Designing a minibinder for S-adenosylmethionine decarboxylase proenzyme

How does a helical binder grip a surface made mostly of β-strands, where greasy, aromatic, polar and charged side chains lie side by side? This is the problem posed by the site on S-adenosylmethionine decarboxylase proenzyme. Covering nonpolar groups usually helps, but polar groups that lose their water need new partners. The structures and outcomes described here all come from computation, not from measurement.

Target sequence: MTNALGRHVLLEFYGCPPETLTSTDYVEDVLVGAARVSNAHIVNHLFHQFLPYGVSGVVVIEESHYTIHTWPEHGYAAIDLFTCSDDVDVEVAIQYLKDHFKPSKIEKVEVDRGVNFKLEAV

Starting binder: SRRERFRRIVEEIRARAERNAERRAEKRRRTAERRRENGGRLSPEDRLFVSTDSMIDVLAAADPEEILDSDREFEAIRRLAEEMLDDIEELLDR

Backbone model:
């Protein structure tokens, strides 16, 4: 079911210390933590390590989700924050992720869900 | 039961993912080439493919025997899975 209204933020984290992106347990703890501090209500979370390196996971939130995929060998993480609730403070989530993955550079793009996709770099 | 329903959803995820496996693998390879050619950066569409492709693998790896706490939890996971599978099929067609 597609929610017609929602905020979908794509984050590109560059220059992260590889050790912050390698451990499945750590990456899970950070993304779950970001959901909690942003006032998201977590339903479930699923995380896996994939070869050769990298963690992929999702924190399932009521009618939304936060996702991550990491490339420790490049110090890079792709993080998606999607929420349909005004009560979720995405900016708090972003700051929490920055504090724990410690990127040297971040790019953020907000996208419209369910319409023609158009990228705007920030 | 929620357990039986969850098992069916995981099996459906795995079946749909398997039907797309070769197309996803080929697009994954092409996307990696474009990334290397572009200094490690991805276009927005390629970025969305990478995220969606990764989430399908995560969902397909779910334990089909897991007991979910509530119908709300089941419905949230079901919706996510359907959305990701629909999205990947659309992205593969582009």
């Amino acid at each position: 079911m597609t929610n017609a209204l929602g905020r979908h933020v794509l984050l590109e984290f560059y220059g992260c210390p590889p050790e912050t992106l390698t451990s499945t347990d750590y990456v899970e703890d950070v993304l779950v933590g970001a959901a909690r501090v942003s006032n998201a209500h977590i339903v479930n979370h699923l995380f896996h390590q994939f070869l050769p390196y990298g963690v992929s996971g999702v924190v399932v939130i009521e009618e939304s989700h936060y996702t991550i995929h990491t490339w420790p060998e490049h110090g890079y993480a792709a993080i998606d924050l999607f929420t349909c609730s005004d009560d979720v403070d995405v900016e708090v989530a972003i700051q929490y992720l920055k504090d724990h993955f410690k990127p040297s550079k971040i790019e953020k793009v907000e996208v419209d869900r369910g319409v023609n996709f158009k990228l705007e770099a920030v | 039961s929620r357990r039986e329903r969850f098992r069916r959803i995981v099996e459906e995820i795995r079946a749909r993912a398997e039907r797309n496996a070769e197309r996803r693998a080929e697009k994954r390879r092409r996307t990696a080439e474009r990334r290397r050619e572009n200094g490690g950066r991805l276009s927005p569409e390629d970025r969305l493919f990478v995220s969606t492709d990764s989430m399908i693998d995560v969902l397909a790896a779910a334990d089909p025997e897991e007991i979910l706490d509530s119908d709300r939890e089941f419905e949230a996971i079901r919706r996510l899975a359907e959305e990701m599978l629909d999205d990947i099929e659309e992205l593969l067609d582009r």

The binder has 94 residues and three helices. Each design adds mutations to the template, the best binder so far, and is compared with it. Mutations always refer to the binder.

1. What does R36E+L42F do to the starting binder? It ranks better and becomes the template. Leu42, in a loop, has no steady partner, whereas Phe42 rests against the target's Tyr76, which binder Arg35 stops leaning on. Position 36 makes no lasting contact as either residue. The new aromatic pairing is the likelier source of the gain, though the mutations are not separated.

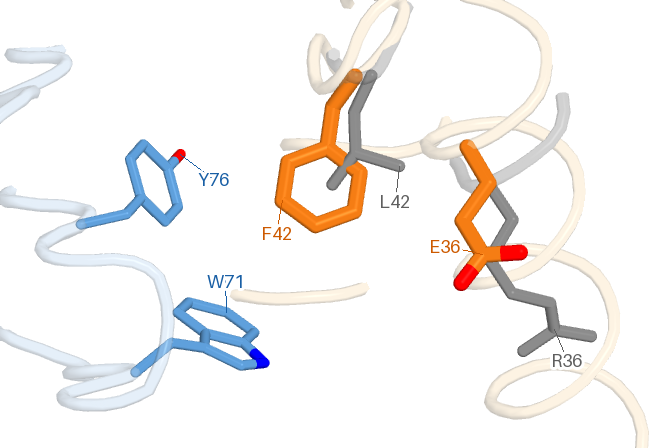
L42F and R36E near target Trp71 and Tyr76, with old side chains gray, new ones orange and target residues blue. Here and below, any dashes link polar atoms that lie close in one sampled model; the discussion ignores those that don't recur across predictions.

2. How do two more rings fare, in R35F+M84F? The pair is predicted to be advantageous and is carried forward. In helix 1, Arg35 only grazes target His74 and Tyr76, while Phe35 lies against both and against Trp71. In helix 3, Phe84 reaches target His65, where methionine had no steady contact. Binder Glu36 gains a hydrogen bond to target His74, and binder Asp87 loses its salt bridge to target Arg113. Either ring may contribute.

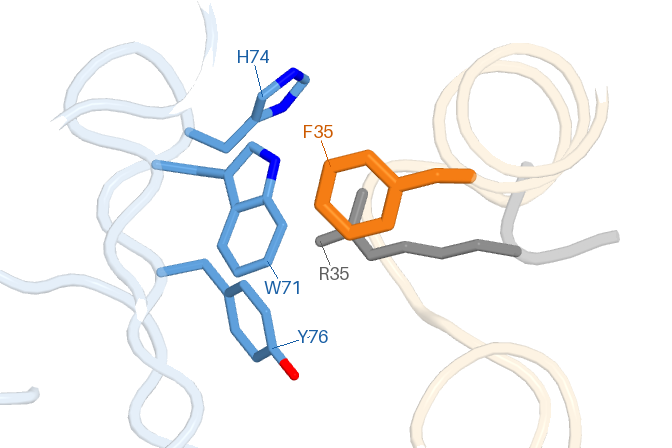
R35F beside target Trp71, His74 and Tyr76.

3. What follows from R79Y+R94I? The design ranks far worse. Arg79 in helix 3 merely brushes target Glu63; Tyr79 presses against Val60, Glu63 and Ser64 and hydrogen-bonds to the Ser64 backbone and His65. Terminal Ile94 gives up a faint contact with target Lys118. The binder shifts, and its Met55, Val58 and Glu73 each lose a partner, so the tyrosine's contacts may come at the expense of the wider fit.

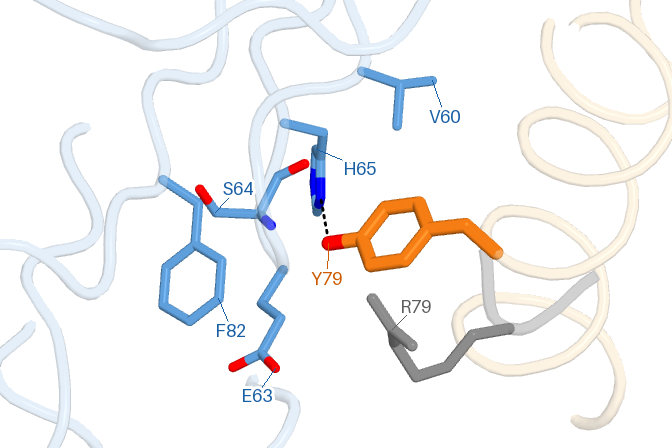
R79Y with target Val60, Glu63, Ser64 and His65.

4. How does R41K+D87L compare with the template? It ranks worse. Like the loop arginine it replaces, Lys41 touches target Tyr14, forms a salt bridge with Glu107 and sits near the like charge of Lys105, but it lacks the hydrogen bond to Tyr14. Leu87 adds contact with target Lys118. The missing bond is a plausible cost, although the leucine could also be responsible.

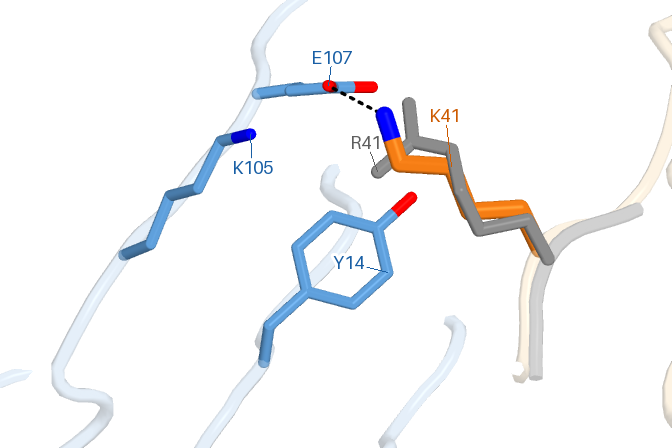
R41K among target Tyr14, Lys105 and Glu107.

5. Does L68Y alter the ranking? The mutation is predicted to be tolerated, with no real gain, and the template stays. Either side chain at this loop position only skims target Asn44. Elsewhere, gains and losses may cancel: binder Ile67, for example, gains a backbone hydrogen bond to target Asn44 as binder Glu73 loses hold of it.

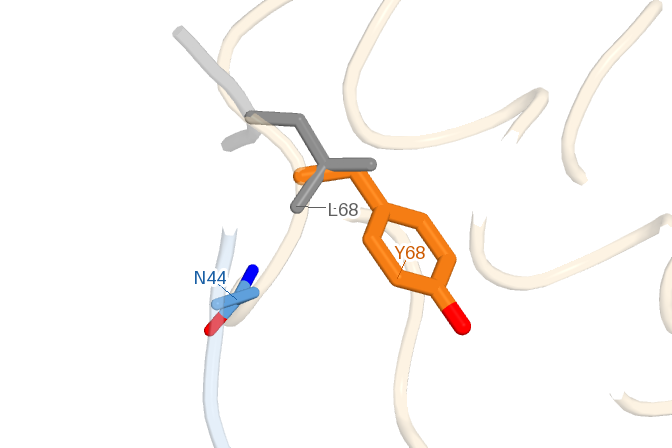
L68Y near target Asn44.

6. What is the effect of R28F+R72E? The ranking is about the same, and neither mutation is kept. Position 28 in helix 1 has no steady target contact before or after. Reversing the charge at 72 removes a salt bridge to target Glu62, which suggests that this pairing is dispensable, perhaps because water competes well for both charges.

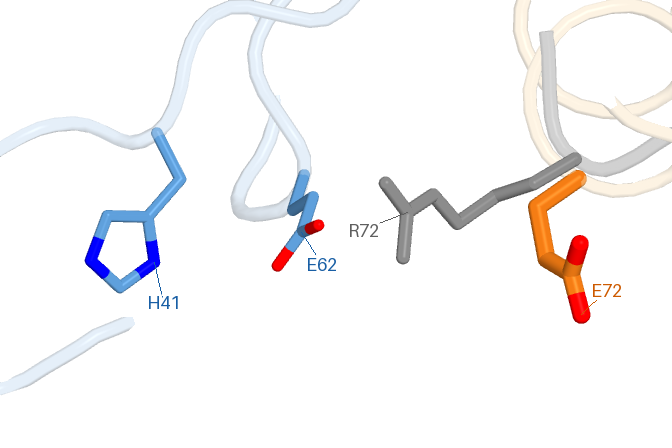
R72E near target His41 and Glu62.

7. What happens with I77P+E83A in helix 3? The pair is predicted to be severely damaging. The binder takes a different pose, in which Pro77 only brushes target Glu62 and Ala83 only brushes Leu5; in the template, Ile77 sits against target Asn44 and Glu83 grazes His65. Proline cannot donate a backbone hydrogen bond, so a disrupted helix is a reasonable suspicion.

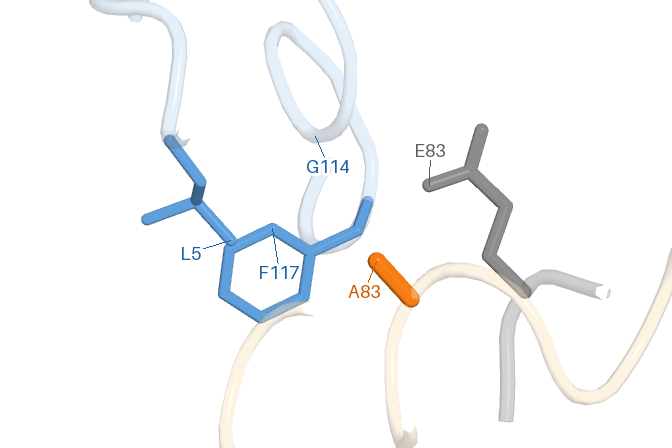
E83A with target Leu5, Gly114 and Phe117, the old binder laid onto the new pose.

8. Where does L80Q place the design? It ranks worse. Leu80 in helix 3 nestles against target Val58 and His65. Glutamine keeps the histidine contact and adds a hydrogen bond to it, but loses the valine. As this is the only mutation, the inference is fairly direct: nonpolar contact seems worth more here than an extra polar bond.

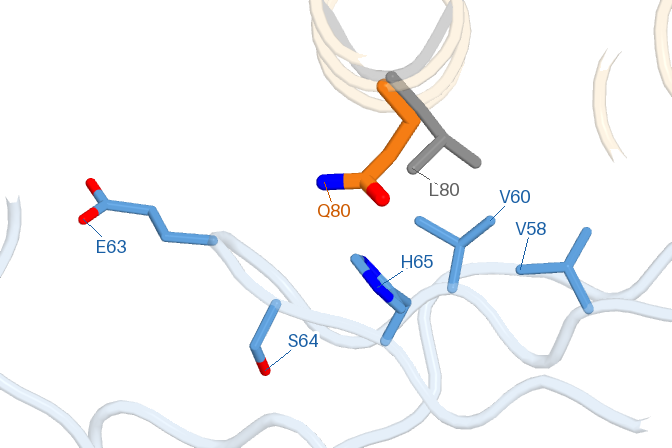
L80Q with target Val58, Val60 and His65.

9. What comes of S51G+D57A in helix 2? The ranking is essentially unchanged, so the template stands. Gly51 loses the backbone hydrogen bond that Ser51 makes to target His69, while Ala57 touches target Phe50 just as aspartate does. Binder Glu73 also lets go of target Asn44. Neither original side chain appears essential.

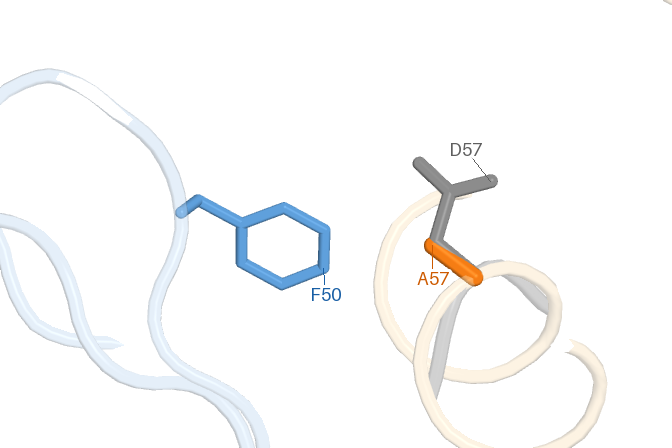
D57A beside target Phe50.

10. How does the binder respond to L59E+E73K? It ranks far worse, and no reliable binding arrangement is predicted. In the template, Leu59 in helix 2 lightly touches target Leu46, and Glu73 in helix 3 lies against target Val43 and Asn44, hydrogen-bonding to the latter. Either the new charge near a leucine or the charge reversal could be at fault, but there are no trustworthy new contacts to decide it.

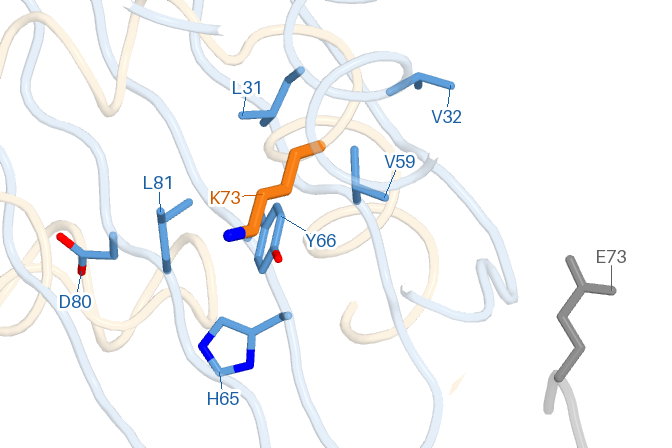
E73K, with the variant laid onto the earlier design's pose and target Val59, His65 and Tyr66 among the residues drawn.

11. What about R41T+F42Y, side by side in the loop? The combination is predicted to be damaging. Thr41 still touches target Tyr14 but loses both the hydrogen bond to it and the salt bridge to Glu107. Phe42 in the current template meets target Trp71 as well as Tyr76, whereas Tyr42 meets only Tyr76. Both positions give something up, so the blame cannot be divided.

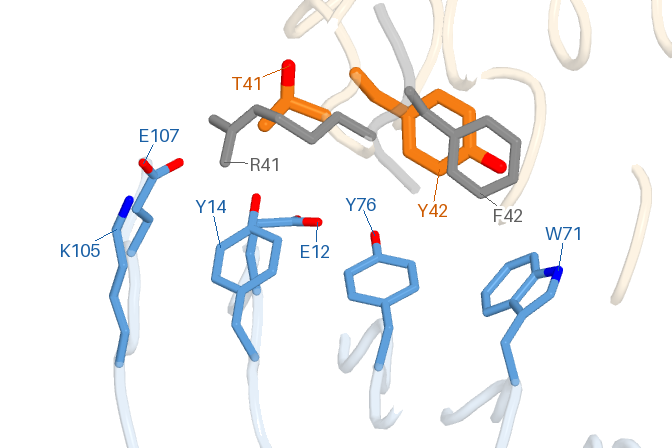
F42Y and R41T with target Tyr14, Trp71, Tyr76 and Glu107.

12. How does F42L+E83S perform? This design ranks worse. Leu42 keeps contact with target Tyr76 but not Trp71, and Ser83 drops only a slight contact with target His65. Together with design 1, this suggests that phenylalanine spans the two target rings better than leucine does.

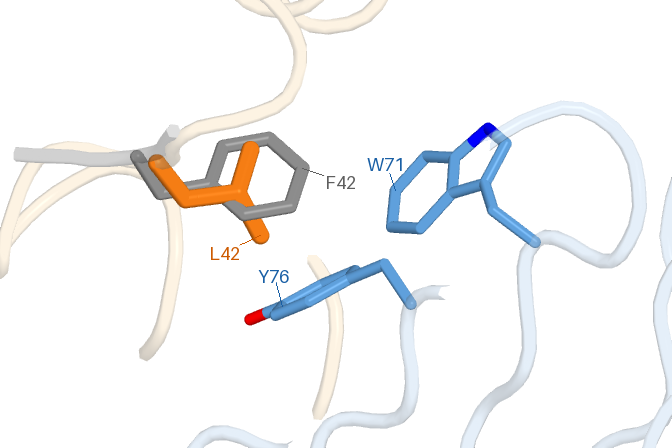
F42L beside target Trp71 and Tyr76.

13. What results from E73R+A76V in helix 3? The prediction is that they are strongly damaging. Arg73 loses glutamate's hold on target Asn44 and only grazes Val43, while Val76, like alanine, scarcely reaches target Val60. Binder Asp57 and Val58 also part from target Phe50, and binder Ile77 from Asn44. Added bulk or reversed charge may be disturbing how both helices sit.

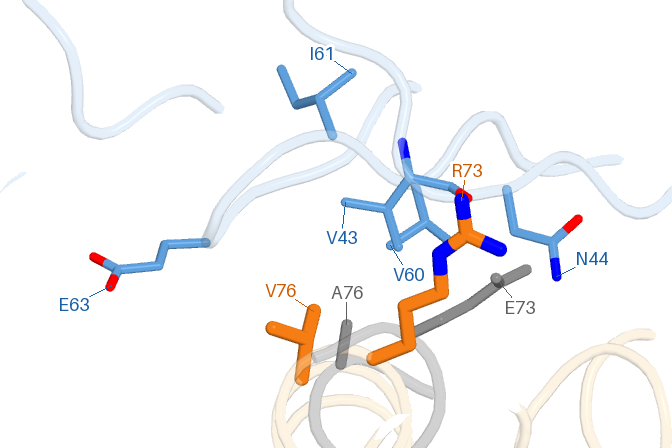
E73R and A76V with target Val43, Asn44 and Val60.

14. Where does L59A+F84H land? It ranks worse than the template. Ala59 loses leucine's light touch on target Leu46, and His84 only skims the target's His65, against which Phe84 rests. Binder Glu73 and Ile77 also lose contacts with target Asn44. Both mutations reduce nonpolar surface, which may explain the decline.

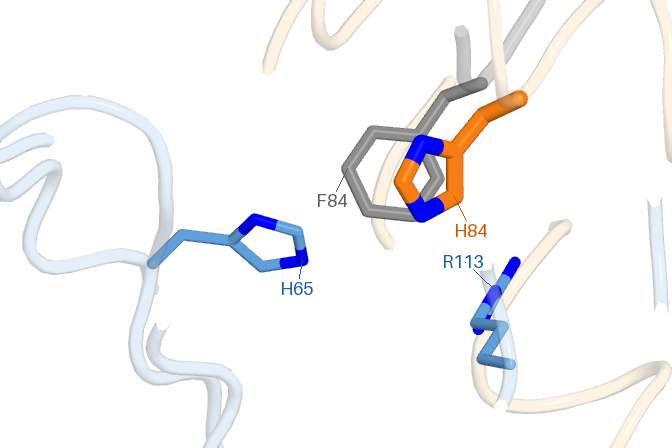
F84H near target His65 and Arg113.

15. What does V58N+R79H bring? The pair is predicted to be damaging. Binder Val58 in helix 2 covers target Leu46, Phe50, Ser56 and Gly57; asparagine abandons these to lie against target His48 and hydrogen-bond to it. His79 loses a faint contact with target Glu63, and helix 3 loses contacts with Asn44. As in design 8, a polar bond seems a poor exchange for nonpolar contact, though here the mutation is not isolated.

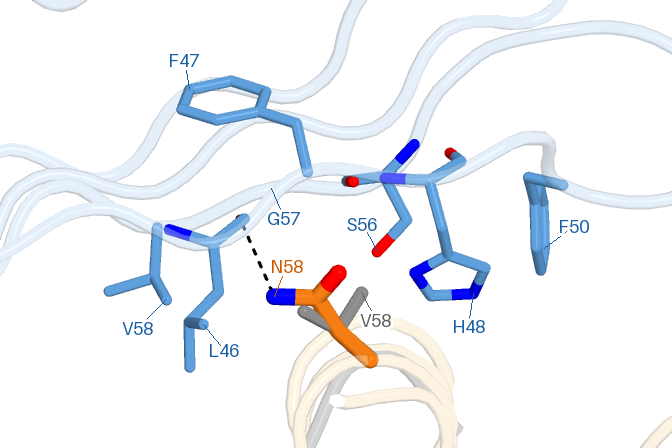
V58N with target Leu46, His48, Phe50, Ser56 and Gly57.

16. What does F35V do on its own? It ranks far worse. Valine makes no steady contact where phenylalanine meets target Trp71, His74 and Tyr76, and binder Glu36 loses its hydrogen bond to His74. Hydrophobicity alone is evidently insufficient: the position seems to need a ring's reach and flat face, which also fits arginine's weak contact there.

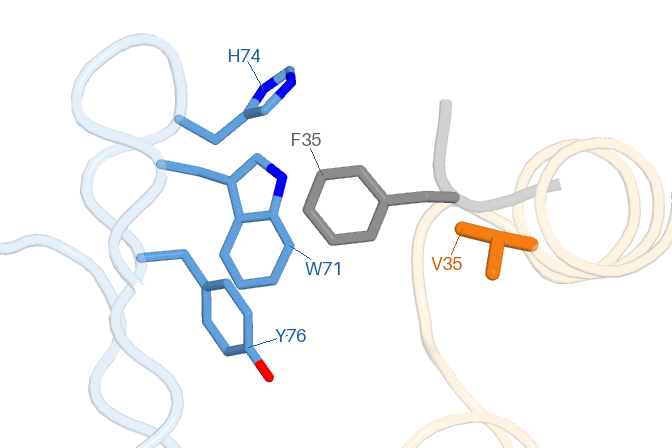
F35V beside target Trp71, His74 and Tyr76.

17. How do F42L+E73R behave together? The design ranks worse. Leu42 again misses target Trp71. Arg73 touches target Val43 and hydrogen-bonds to its backbone, but leaves Asn44. The drop is smaller than in design 13, hinting that Val76 added to the damage there. Since Leu42 also appears in a design that ranks worse without Arg73, the arginine's own cost remains uncertain.

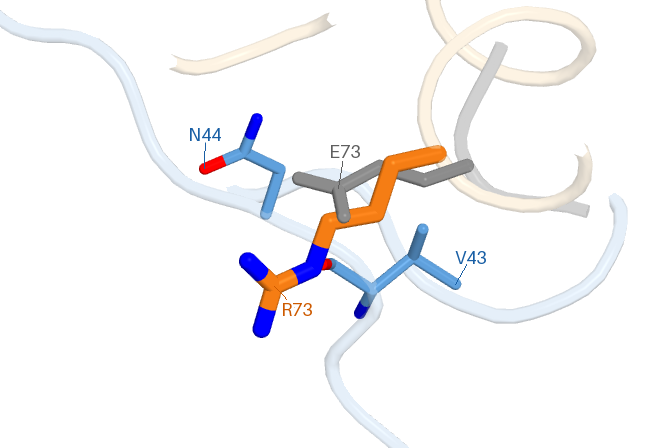
E73R near target Val43 and Asn44.

18. What is the outcome of M55W+E90F? It is predicted to be highly damaging. Met55 in helix 2 fits against target Val58, Thr67 and His69, and tryptophan keeps only Thr67. In helix 3, Phe90 turns a slight contact with target Phe117 into a firm one and reaches Ala121, but binder Glu73 and Ile77 lose contacts with target Asn44. The rigid indole may fit poorly where flexible methionine adapts.

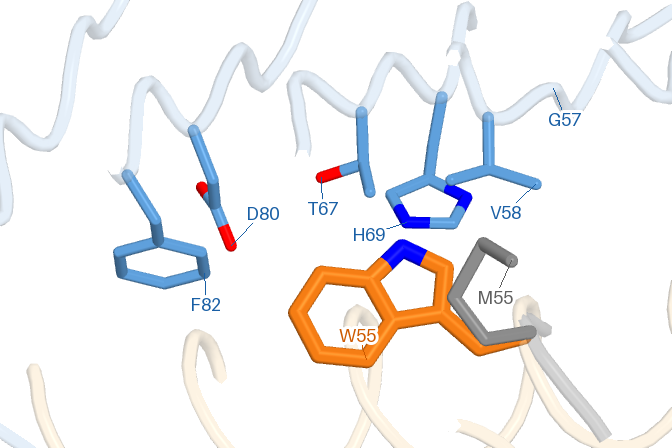
M55W with target Val58, Thr67 and His69.

19. What does S51Q do in helix 2? It ranks better and becomes the template. In place of serine's backbone hydrogen bond to target His69, Gln51 hydrogen-bonds to Thr67 and the backbone of Ala78, and lies against Ala78 and Asp80. Binder Ser54 now bonds to target His69, and binder Met55 trades target Val58 for Ser56 and Gly57. Glutamine's length probably lets it reach polar partners that serine and glycine cannot.

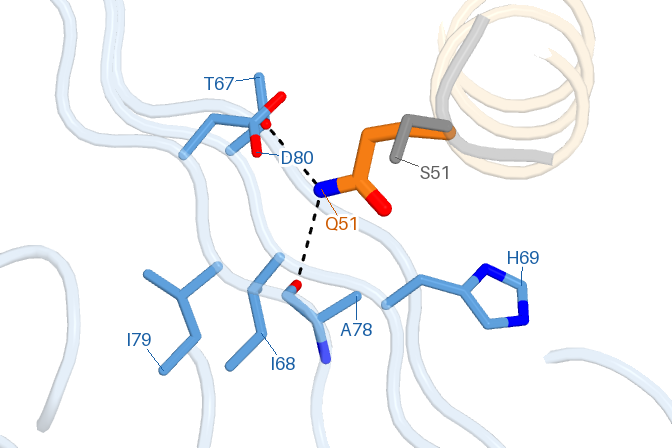
S51Q with target Thr67, His69, Ala78 and Asp80.

The best design overall carries R35F+R36E+L42F+S51Q+M84F. It ranks far better than the starting binder, and its interface is predicted with confidence.

Final binder: SRRERFRRIVEEIRARAERNAERRAEKRRRTAERFEENGGRFSPEDRLFVQTDSMIDVLAAADPEEILDSDREFEAIRRLAEEFLDDIEELLDR

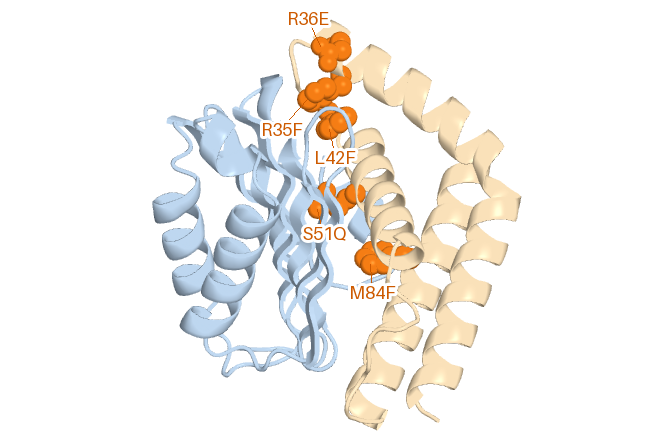
The whole final complex, with the target pale blue, the binder pale orange and side chains that differ from the start as orange spheres.

What does this target want from a binder? The predictions favor phenylalanine at binder positions 35 and 42, against the target's Trp71, His74 and Tyr76 cluster, with the clearest evidence at 35. They favor glutamine at 51, bonding into the strands, and arginine at 41, beside target Tyr14 and Glu107. Binder Arg47 forms salt bridges with target Glu12 and Asp80 and bonds to the strand backbone, though no mutation tests it.

Leucine is preferred to glutamine at binder position 80. Paired mutations suggest, less firmly, keeping flexible Met55, nonpolar Val58, Leu59 and Phe84, and Glu73. Phe84 is tentative, since it is not among the final design's steady contacts.

The predictions argue against a small side chain at 35, bulky rings at 55 or 79, positive charge at 73, proline within helix 3, and giving up nonpolar contact for a hydrogen bond. Most of these warnings rest on paired mutations, so they are leads rather than rules.